The target was a DUF1694 domain-containing protein from Bacillaceae; the sequence used may represent a single domain of it. Its site consisted mostly of loops, including a proline-rich stretch and a segment near the C-terminus, together with a few helical residues and one strand residue.

Target sequence: MAGNKVEDYLIKGIYGEKQIKIEERNIFLGTIRERVEIALTTSQVMANSIYPLVEKSINVKNVTLLLNGTLPYHSISKYILMAKKKNIQFSLVNNLPVPTPIGLVVTHNSAVDKNEIFIKDDLYNSTNF

The starting binder was a nanobody (VHH): QVQLQESGGGLVQPGGSLRLSCAASGFTFSTSFVSWVRQAPGEGREWVSSISGSDGLTYYADSVKGRFTIARDNVKNTLYLLMDSLKSDDTAVYYCARLDLGSKPPSWSWGQGTQVTVSS

This is the structural model for those sequences.
């Protein structure tokens, strides 16, 4: 008796595809890569100053600022104040099932498919602990 | 090419300890987000612990907090998982994994795994 072999393959395919999108949302603080305008790593968010490119990116209408809620509040408060000043929606993202190296994401409501979403400076490439 | 090689698994009694190692090459280890993930027989993969490359933040699943410690040696390009107070539920193949943020979409590279068996 062969059972439901075809249904098993279909279920694995469906769950595999759903799993890929779930993993992407866990990386990007709840959004997906195609919607990202710009992203910072946790080390970049913990820097003393706001990244100017992030400040420029929130001038676009219909963006939301997502912040990694596991970071120390003093590291993210400067970005919260920036979002409030510019009247941009923001969210502190906690309780992801797995951690992410992403500290901040500026996301659209729809796909923009930008080729470059990171700032590849020394903090992006840092060798420090 | 990216290579991840786990070792240090074995058979241990409940309450025992093991240290897993993952030798890494083919990428900048010191700045990478690297993780331990485990898979018990017949089950999906379960995230265990991670360490961030640049800020050194460590993360643990609730099921292992207080018992497991993640560490890295950037001179030896080696990731460690120190496992204490092992339980039968910890029986699994343990993989180390590296997240490549630069790929589109971001992707994980995996090792072949090392077997940990906790049985009386």
């Amino acid at each position: 008796m062969a059972g439901n072999k075809v249904e098993d393959y279909l279920i694995k395919g469906i769950y595999g595809e759903k799993q890929i999108k779930i993993e992407e949302r866990n990386i990007f603080l709840g959004t997906i890569r195609e919607r990202v305008e710009i992203a910072l790593t946790t080390s970049q968010v913990m820097a003393n100053s706001i990244y100017p490119l992030v400040e420029k990116s929130i001038n676009v209408k219909n963006v939301t600022l997502l912040l990694n809620g596991t970071l120390p509040y003093h590291s993210i408060s400067k970005y919260i104040l920036m979002a409030k000043k510019k009247n941009i929606q923001f969210s502190l993202v906690n309780n992801l099932p797995v951690p992410t190296p992403i500290g901040l994401v500026v996301t659209h409501n729809s796909a923009v498919d930008k080729n470059e979403i990171f700032i590849k400076d020394d903090l992006y490439n840092s060798t420090n602990f | 090419q990216v290579q991840l090689q786990e070792s240090g698994g074995g058979l241990v009694q409940p309450g025992g300890s093991l240290r897993l190692s993952c030798a890494a090459s083919g990428f900048t280890f010191s700045t990478s987000f690297v993780s331990w993930v485990r898979q018990a027989p017949g089950e999906g993969r379960e995230w265990v612990s991670s360490i961030s490359g640049s800020d050194g933040l460590t993360y643990y699943a609730d099921s292992v907090k207080g018992r497991f410690t993640i560490a890295r040696d950037n001179v030896k390009n080696t990731l460690y998982l120190l496992m204490d107070s092992l339980k039968s539920d910890d029986t699994a193949v343990y993989y180390c994994a590296r997240l490549d943020l630069g790929s589109k979409p971001p992707s994980w590279s995996w090792g072949q795994g090392t077997q940990v068996t906790v049985s009386s």

Every structure and every effect on binding described here was computed, and none was measured. Numbering runs sequentially along each chain, with no antibody scheme, and residues belong to the binder unless marked as the target's. Each design was built on the best one so far, called the reference, and compared with it.

The first design combined p.Ser30Asp in CDR1 with p.Gly53Leu in CDR2. Ser30 had no stable contact with the target, and Gly53 only grazed target Asn128. The pair was predicted to be harmless but no improvement, so the starting nanobody remained the reference. Neither Asp30 nor Leu53 found a lasting partner, which probably explains why the added charge and bulk mattered so little.

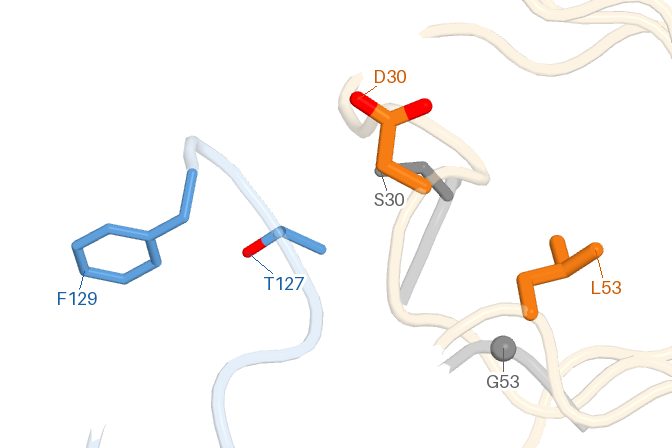
The substitutions p.Ser30Asp and p.Gly53Leu with target Thr127 and Phe129, showing old side chains in gray, new ones in orange and target residues in blue. Dashes in these pictures mark polar contacts in a single prediction; only those that persist from model to model count as bonds in the text.

The second design introduced larger aromatic side chains through p.Phe33Trp in CDR1 and p.Leu99Tyr in CDR3. Phe33 had rested against target Pro99 and Pro101, and Leu99 against target Ile27 and Pro101. This design scored below the reference and was dropped. It could not be placed reliably on the target, so its contacts were unknown. Since both original residues met the same proline, enlarging them together may have crowded that patch.

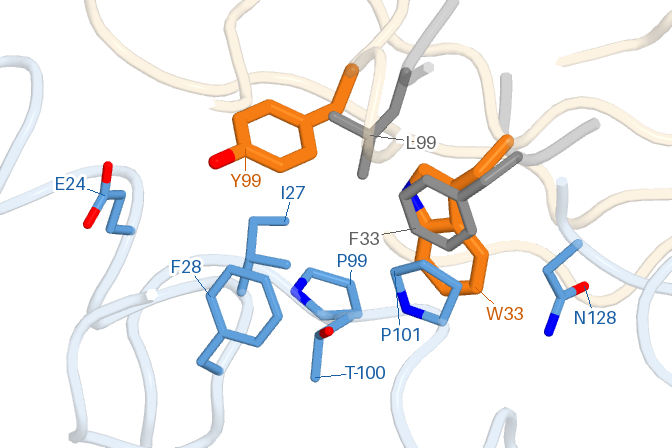
Close-up of p.Phe33Trp and p.Leu99Tyr, with target residues including Ile27, Phe28, Pro99 and Pro101.

Next, p.Asp55His in CDR2 was paired with p.Leu101Tyr in CDR3. Asp55 had formed a hydrogen bond with target Thr42, while Leu101 lay against target Pro101, Ile102 and Phe118. The combination was computed to be unfavorable and was not kept. No dependable binding geometry emerged. Histidine may have replaced the carboxylate poorly, or the long, polar-tipped tyrosine may have been a bad match for the nonpolar cluster.

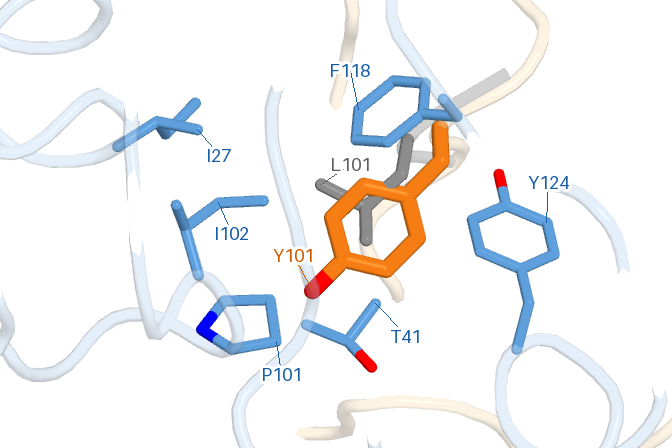
The substitution p.Leu101Tyr among target Ile27, Thr41, Pro101, Ile102, Phe118 and Tyr124.

The fourth design carried p.Ser30Arg and, in CDR2, p.Ser50Val. Ser30 had lacked a steady partner, and Ser50 had only brushed target Pro99. It came out ahead in the prediction and became the reference, with both substitutions retained. Arg30 still made no persistent contact, whereas Val50 packed against target Pro99 and Phe129. A small hydrophobic side chain suits those two rings, although the contribution of valine was not separated from that of arginine.

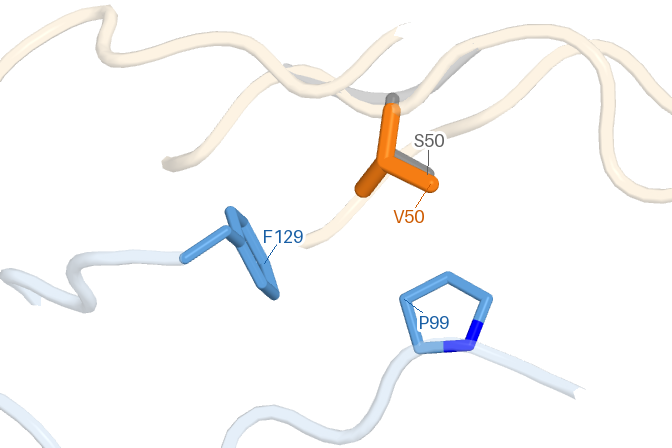
The substitution p.Ser50Val beside target Pro99 and Phe129.

On that background came p.Gly53Lys and p.Leu101Trp. Gly53 had been in slight contact with target Asn125, and Leu101 still met target Pro101, Ile102 and Phe118. The pair was predicted to be very harmful, leaving the reference unchanged. The model gave no trustworthy placement. An indole may have been too large for the space that leucine occupied, and losing glycine could also have strained CDR2, though leucine had been tolerated at position 53.

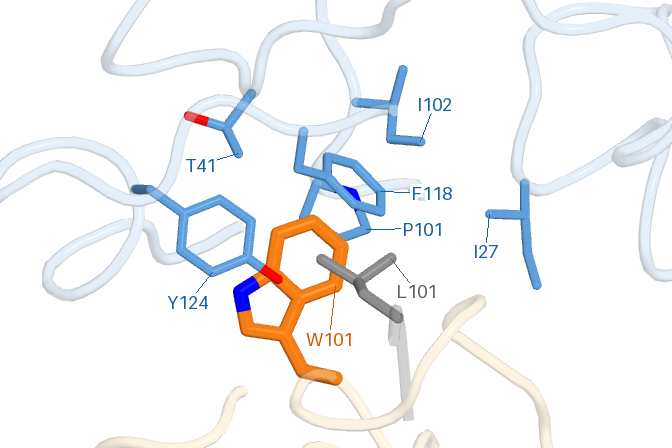
Close-up of p.Leu101Trp, with target residues including Pro101, Ile102 and Phe118.

The sixth design joined p.Ser54His in CDR2 to p.Leu99Ala. Ser54 had leaned on target Ser126, and Leu99 had bridged target Ile27 and Pro101. It scored far below the reference and was set aside. Its position on the target was uncertain. Alanine was probably too short to span the two hydrophobic partners, but the bulkier histidine may have shared the blame.

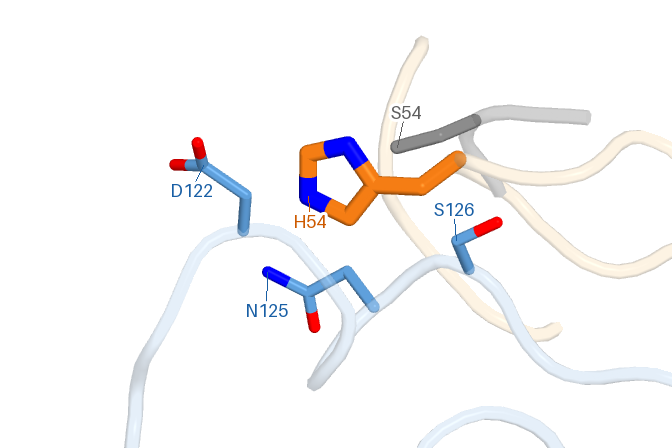
The substitution p.Ser54His with target Asp122, Asn125 and Ser126.

Two CDR1 substitutions followed, p.Thr31Arg and p.Phe33Tyr. In the reference, Thr31 sat against target Asn125, and Phe33 against target Pro101 and Phe129. The design came out behind in the prediction and was discarded. The binder shifted, leaving Arg31 only glancing contacts with target Asn125, Thr127 and Asn128. Tyr33 lay along target Pro99, Thr100 and Pro101 and hydrogen-bonded to the backbone of the first two. Ser54 also gained a hydrogen bond to the backbone of target Ser126, and Leu101 reached target Phe129. These gains did not explain the result, a reminder that extra hydrogen bonds need not improve predicted binding.

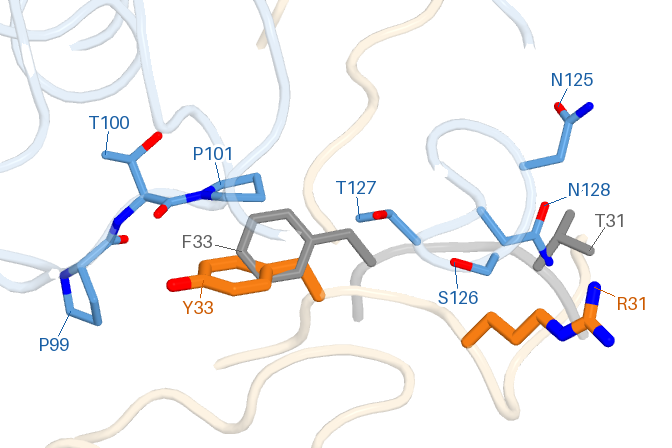
Close-up of p.Phe33Tyr and p.Thr31Arg, with target Pro99 to Pro101 and Asn125 to Asn128.

The eighth design made a single substitution, p.Ser103Pro, at a CDR3 position with no stable target contact. It was predicted to be helpful and entered the reference. Pro103 made no steady contact either, but the binder moved and Asp55 gained a hydrogen bond to target Ser43. Because proline restricts the backbone, it may have held CDR3 in a shape that suited the site. The benefit could be assigned to this one substitution, even though its effect appeared to be indirect.

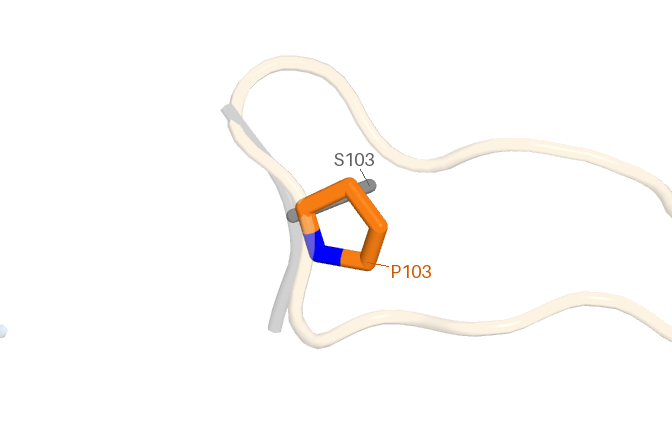
Close-up of p.Ser103Pro, with no target residue near enough to be drawn.

The ninth design combined the reversion p.Val50Ser with p.Ser54Pro. Val50 had packed against target Pro99, and Ser54 had hydrogen-bonded to both the side chain and the backbone of target Ser126. This design scored above the reference and replaced it. In a shifted pose, Ser50 only skimmed target Pro99, while Pro54 settled against target Ser43 and Leu123. Elsewhere, Thr28 met target Ser126, Ser52 hydrogen-bonded to target Thr42, and Asp55 packed against target Met46. Reseating CDR2 on this target helix plausibly outweighed the lost contacts, although neither substitution was tested alone.

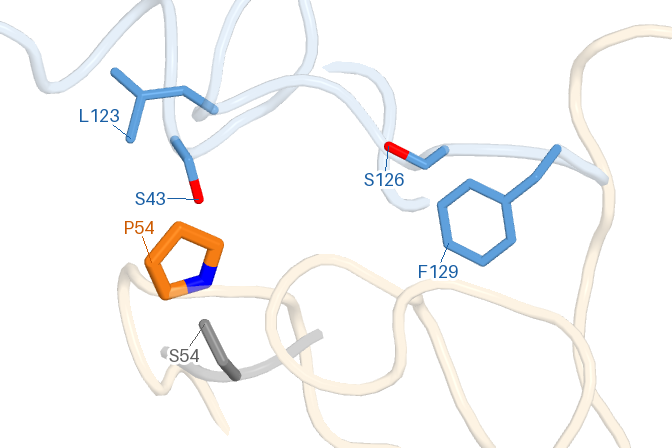
The substitution p.Ser54Pro with target Ser43, Leu123, Ser126 and Phe129.

Then p.Phe33Tyr was tried with p.Arg98Gly in CDR3. Phe33 now covered target Pro99, Thr100 and Pro101, and Arg98 donated a hydrogen bond to the backbone of target Ser126. The pair was computed to be strongly unfavorable, and the reference stood. No reliable complex was obtained. Glycine removed the hydrogen-bonding side chain and may have loosened the base of CDR3. Tyrosine at position 33 had now appeared in two unfavorable designs, each time with another substitution.

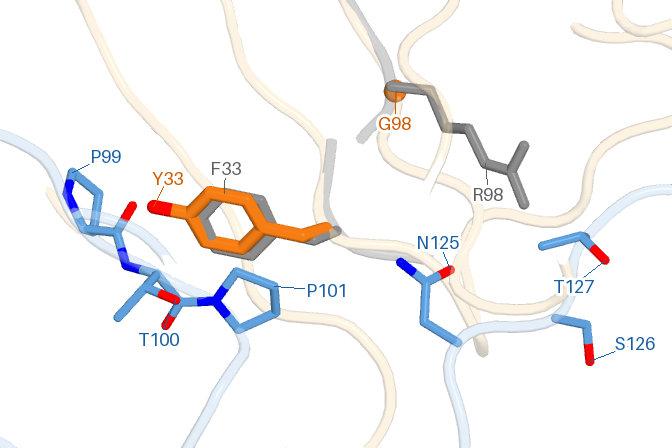
Close-up of p.Phe33Tyr and p.Arg98Gly, with target Pro99 to Pro101 and Asn125 to Thr127.

The eleventh design contained p.Ser32Ala in CDR1 and p.Ser52Thr in CDR2. Ser32 had lightly touched target Asn125 and Ser126, and Ser52 had its hydrogen bond to target Thr42. The prediction put this design ahead, and both substitutions were carried forward. Ala32 only grazed target Asn125, while Thr52 gave up the hydrogen bond for faint contacts with target Thr42, Thr100 and Pro101. Farther away, Arg30 gained a hydrogen bond to the backbone of target Asp122, and Tyr59 both packed against and hydrogen-bonded to target Thr70, although Pro54 lost its packing with target Leu123. The benefit may therefore have come from small loop adjustments that positioned other residues better.

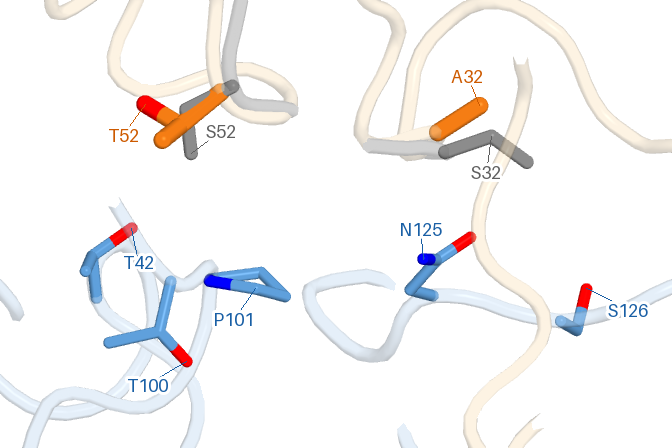
The substitutions p.Ser52Thr and p.Ser32Ala with target Thr42, Thr100, Pro101, Asn125 and Ser126.

CDR2 was altered again with p.Ser50Gly and p.Pro54Ala. Ser50 had made marginal contact with target Pro99, and Pro54 had rested on target Ser43. The design scored far below the reference and was not retained. Gly50 had no steady partner, and Ala54 formed a hydrogen bond to target Ser43 through its own backbone. Meanwhile, Arg30 lost its bond to target Asp122, and Phe33 its packing with target Thr100. Both substitutions allowed more backbone freedom, so a looser CDR2 may have unsettled the neighboring CDR1.

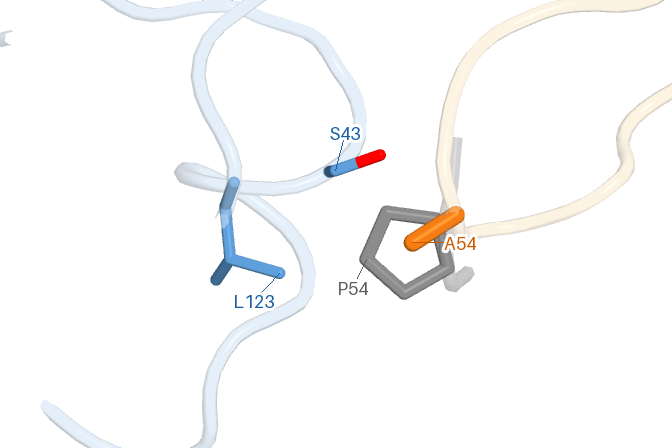
The substitution p.Pro54Ala beside target Ser43 and Leu123.

The thirteenth design paired p.Thr31Leu with p.Leu101Asn. Thr31 had skirted the target segment from Asp122 to Ser126, and Leu101 had kept its contacts with target Pro101, Ile102 and Phe118. Together they were predicted to be very harmful, and neither was kept. The binding mode could not be resolved. A polar amide in a hydrophobic cluster would probably shed water without finding replacement hydrogen bonds, though an effect of Leu31 could not be excluded.

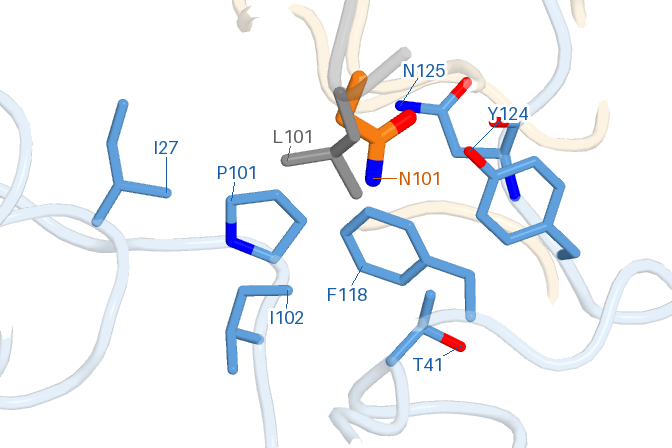
Close-up of p.Leu101Asn, with target residues including Pro101, Ile102, Phe118 and Tyr124.

Two glycines entered CDR3 through p.Asp100Gly and p.Pro106Gly. Asp100 had no lasting target contact, whereas Pro106 lay against target Ile27 and Phe28. This design came out far behind in the prediction, and the reference was unchanged. With no credible pose, the cause could only be inferred: removing the proline ring took away a nonpolar surface, and two glycines probably made the loop more costly to order.

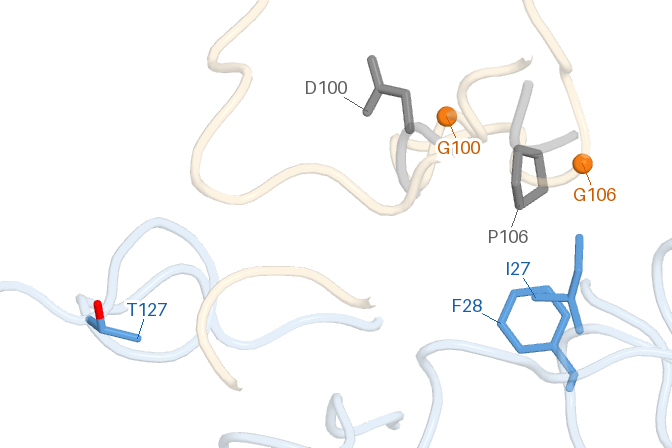
The substitutions p.Pro106Gly and p.Asp100Gly with target Ile27, Phe28 and Thr127.

The fifteenth design carried p.Phe33Arg and p.Leu99Ile. Phe33 had lain across target Pro99, Thr100 and Pro101, and Leu99 against target Ile27 and Pro101. The combination was computed to be strongly unfavorable and was dropped. Its contacts could not be assigned with confidence. Arginine would have brought a charge to a largely nonpolar patch, and isoleucine, which branches closer to the backbone, may not have reproduced the fit of leucine.

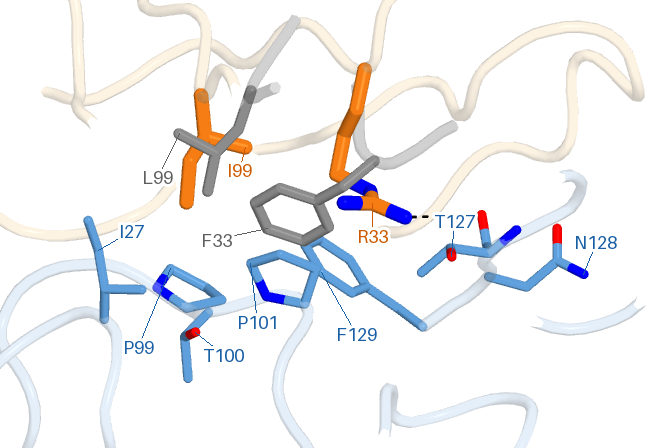
Close-up of p.Phe33Arg and p.Leu99Ile, with target residues including Ile27, Pro99, Thr100 and Pro101.

The best design overall was the eleventh, which scored far above the starting nanobody and had a confidently predicted interface. It differed from the start by p.Ser30Arg, p.Ser32Ala, p.Ser52Thr, p.Ser54Pro and p.Ser103Pro.

Its sequence was: QVQLQESGGGLVQPGGSLRLSCAASGFTFRTAFVSWVRQAPGEGREWVSSITGPDGLTYYADSVKGRFTIARDNVKNTLYLLMDSLKSDDTAVYYCARLDLGPKPPSWSWGQGTQVTVSS

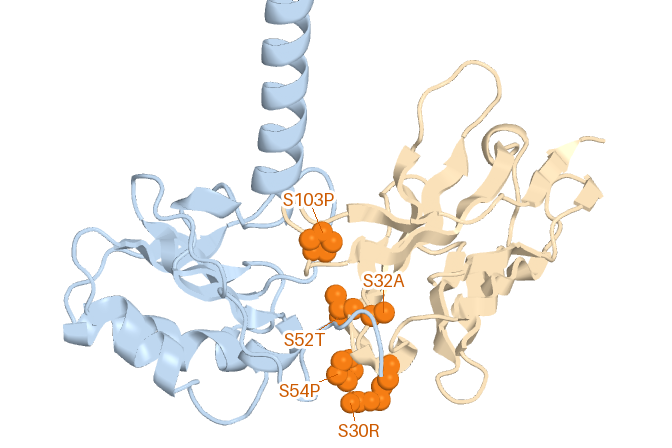
The whole final complex, with the target in pale blue, the binder in pale orange and the side chains that differ from the start as orange spheres.

Against this target, the predictions favored a closely fitted hydrophobic core. Phe33, framework Trp47 and Tyr59 covered the target loop from Val98 to Pro101. Leu99 bridged target Ile27 and Pro101, and Leu101 met target Pro101, Ile102 and Phe118. Farther along CDR3, Pro105 rested on target Glu24 and Pro106 on target Ile27 and Phe28, while Lys104 hydrogen-bonded to target Asn115 despite lying against the like-charged target Arg33.

Around that core, the predictions favored hydrogen-bonding side chains: Asp55 for target Thr42 and Ser43, Tyr59 for target Thr70, and Thr28 and Arg30 for the target's C-terminal segment. They also preferred proline at position 103, and designs with proline at 54 and small residues at 32 and 52, in which CDR2 sat against the target helix bearing Ser43 and Met46.

The predictions argued against replacing Phe33, Leu99 or Leu101, since every design that did so fell behind, and against new glycines in CDR2 or CDR3. Those warnings all came from paired substitutions, but they pointed consistently toward a plain phenyl ring at position 33, leucines at 99 and 101, and well-restrained loops to present them.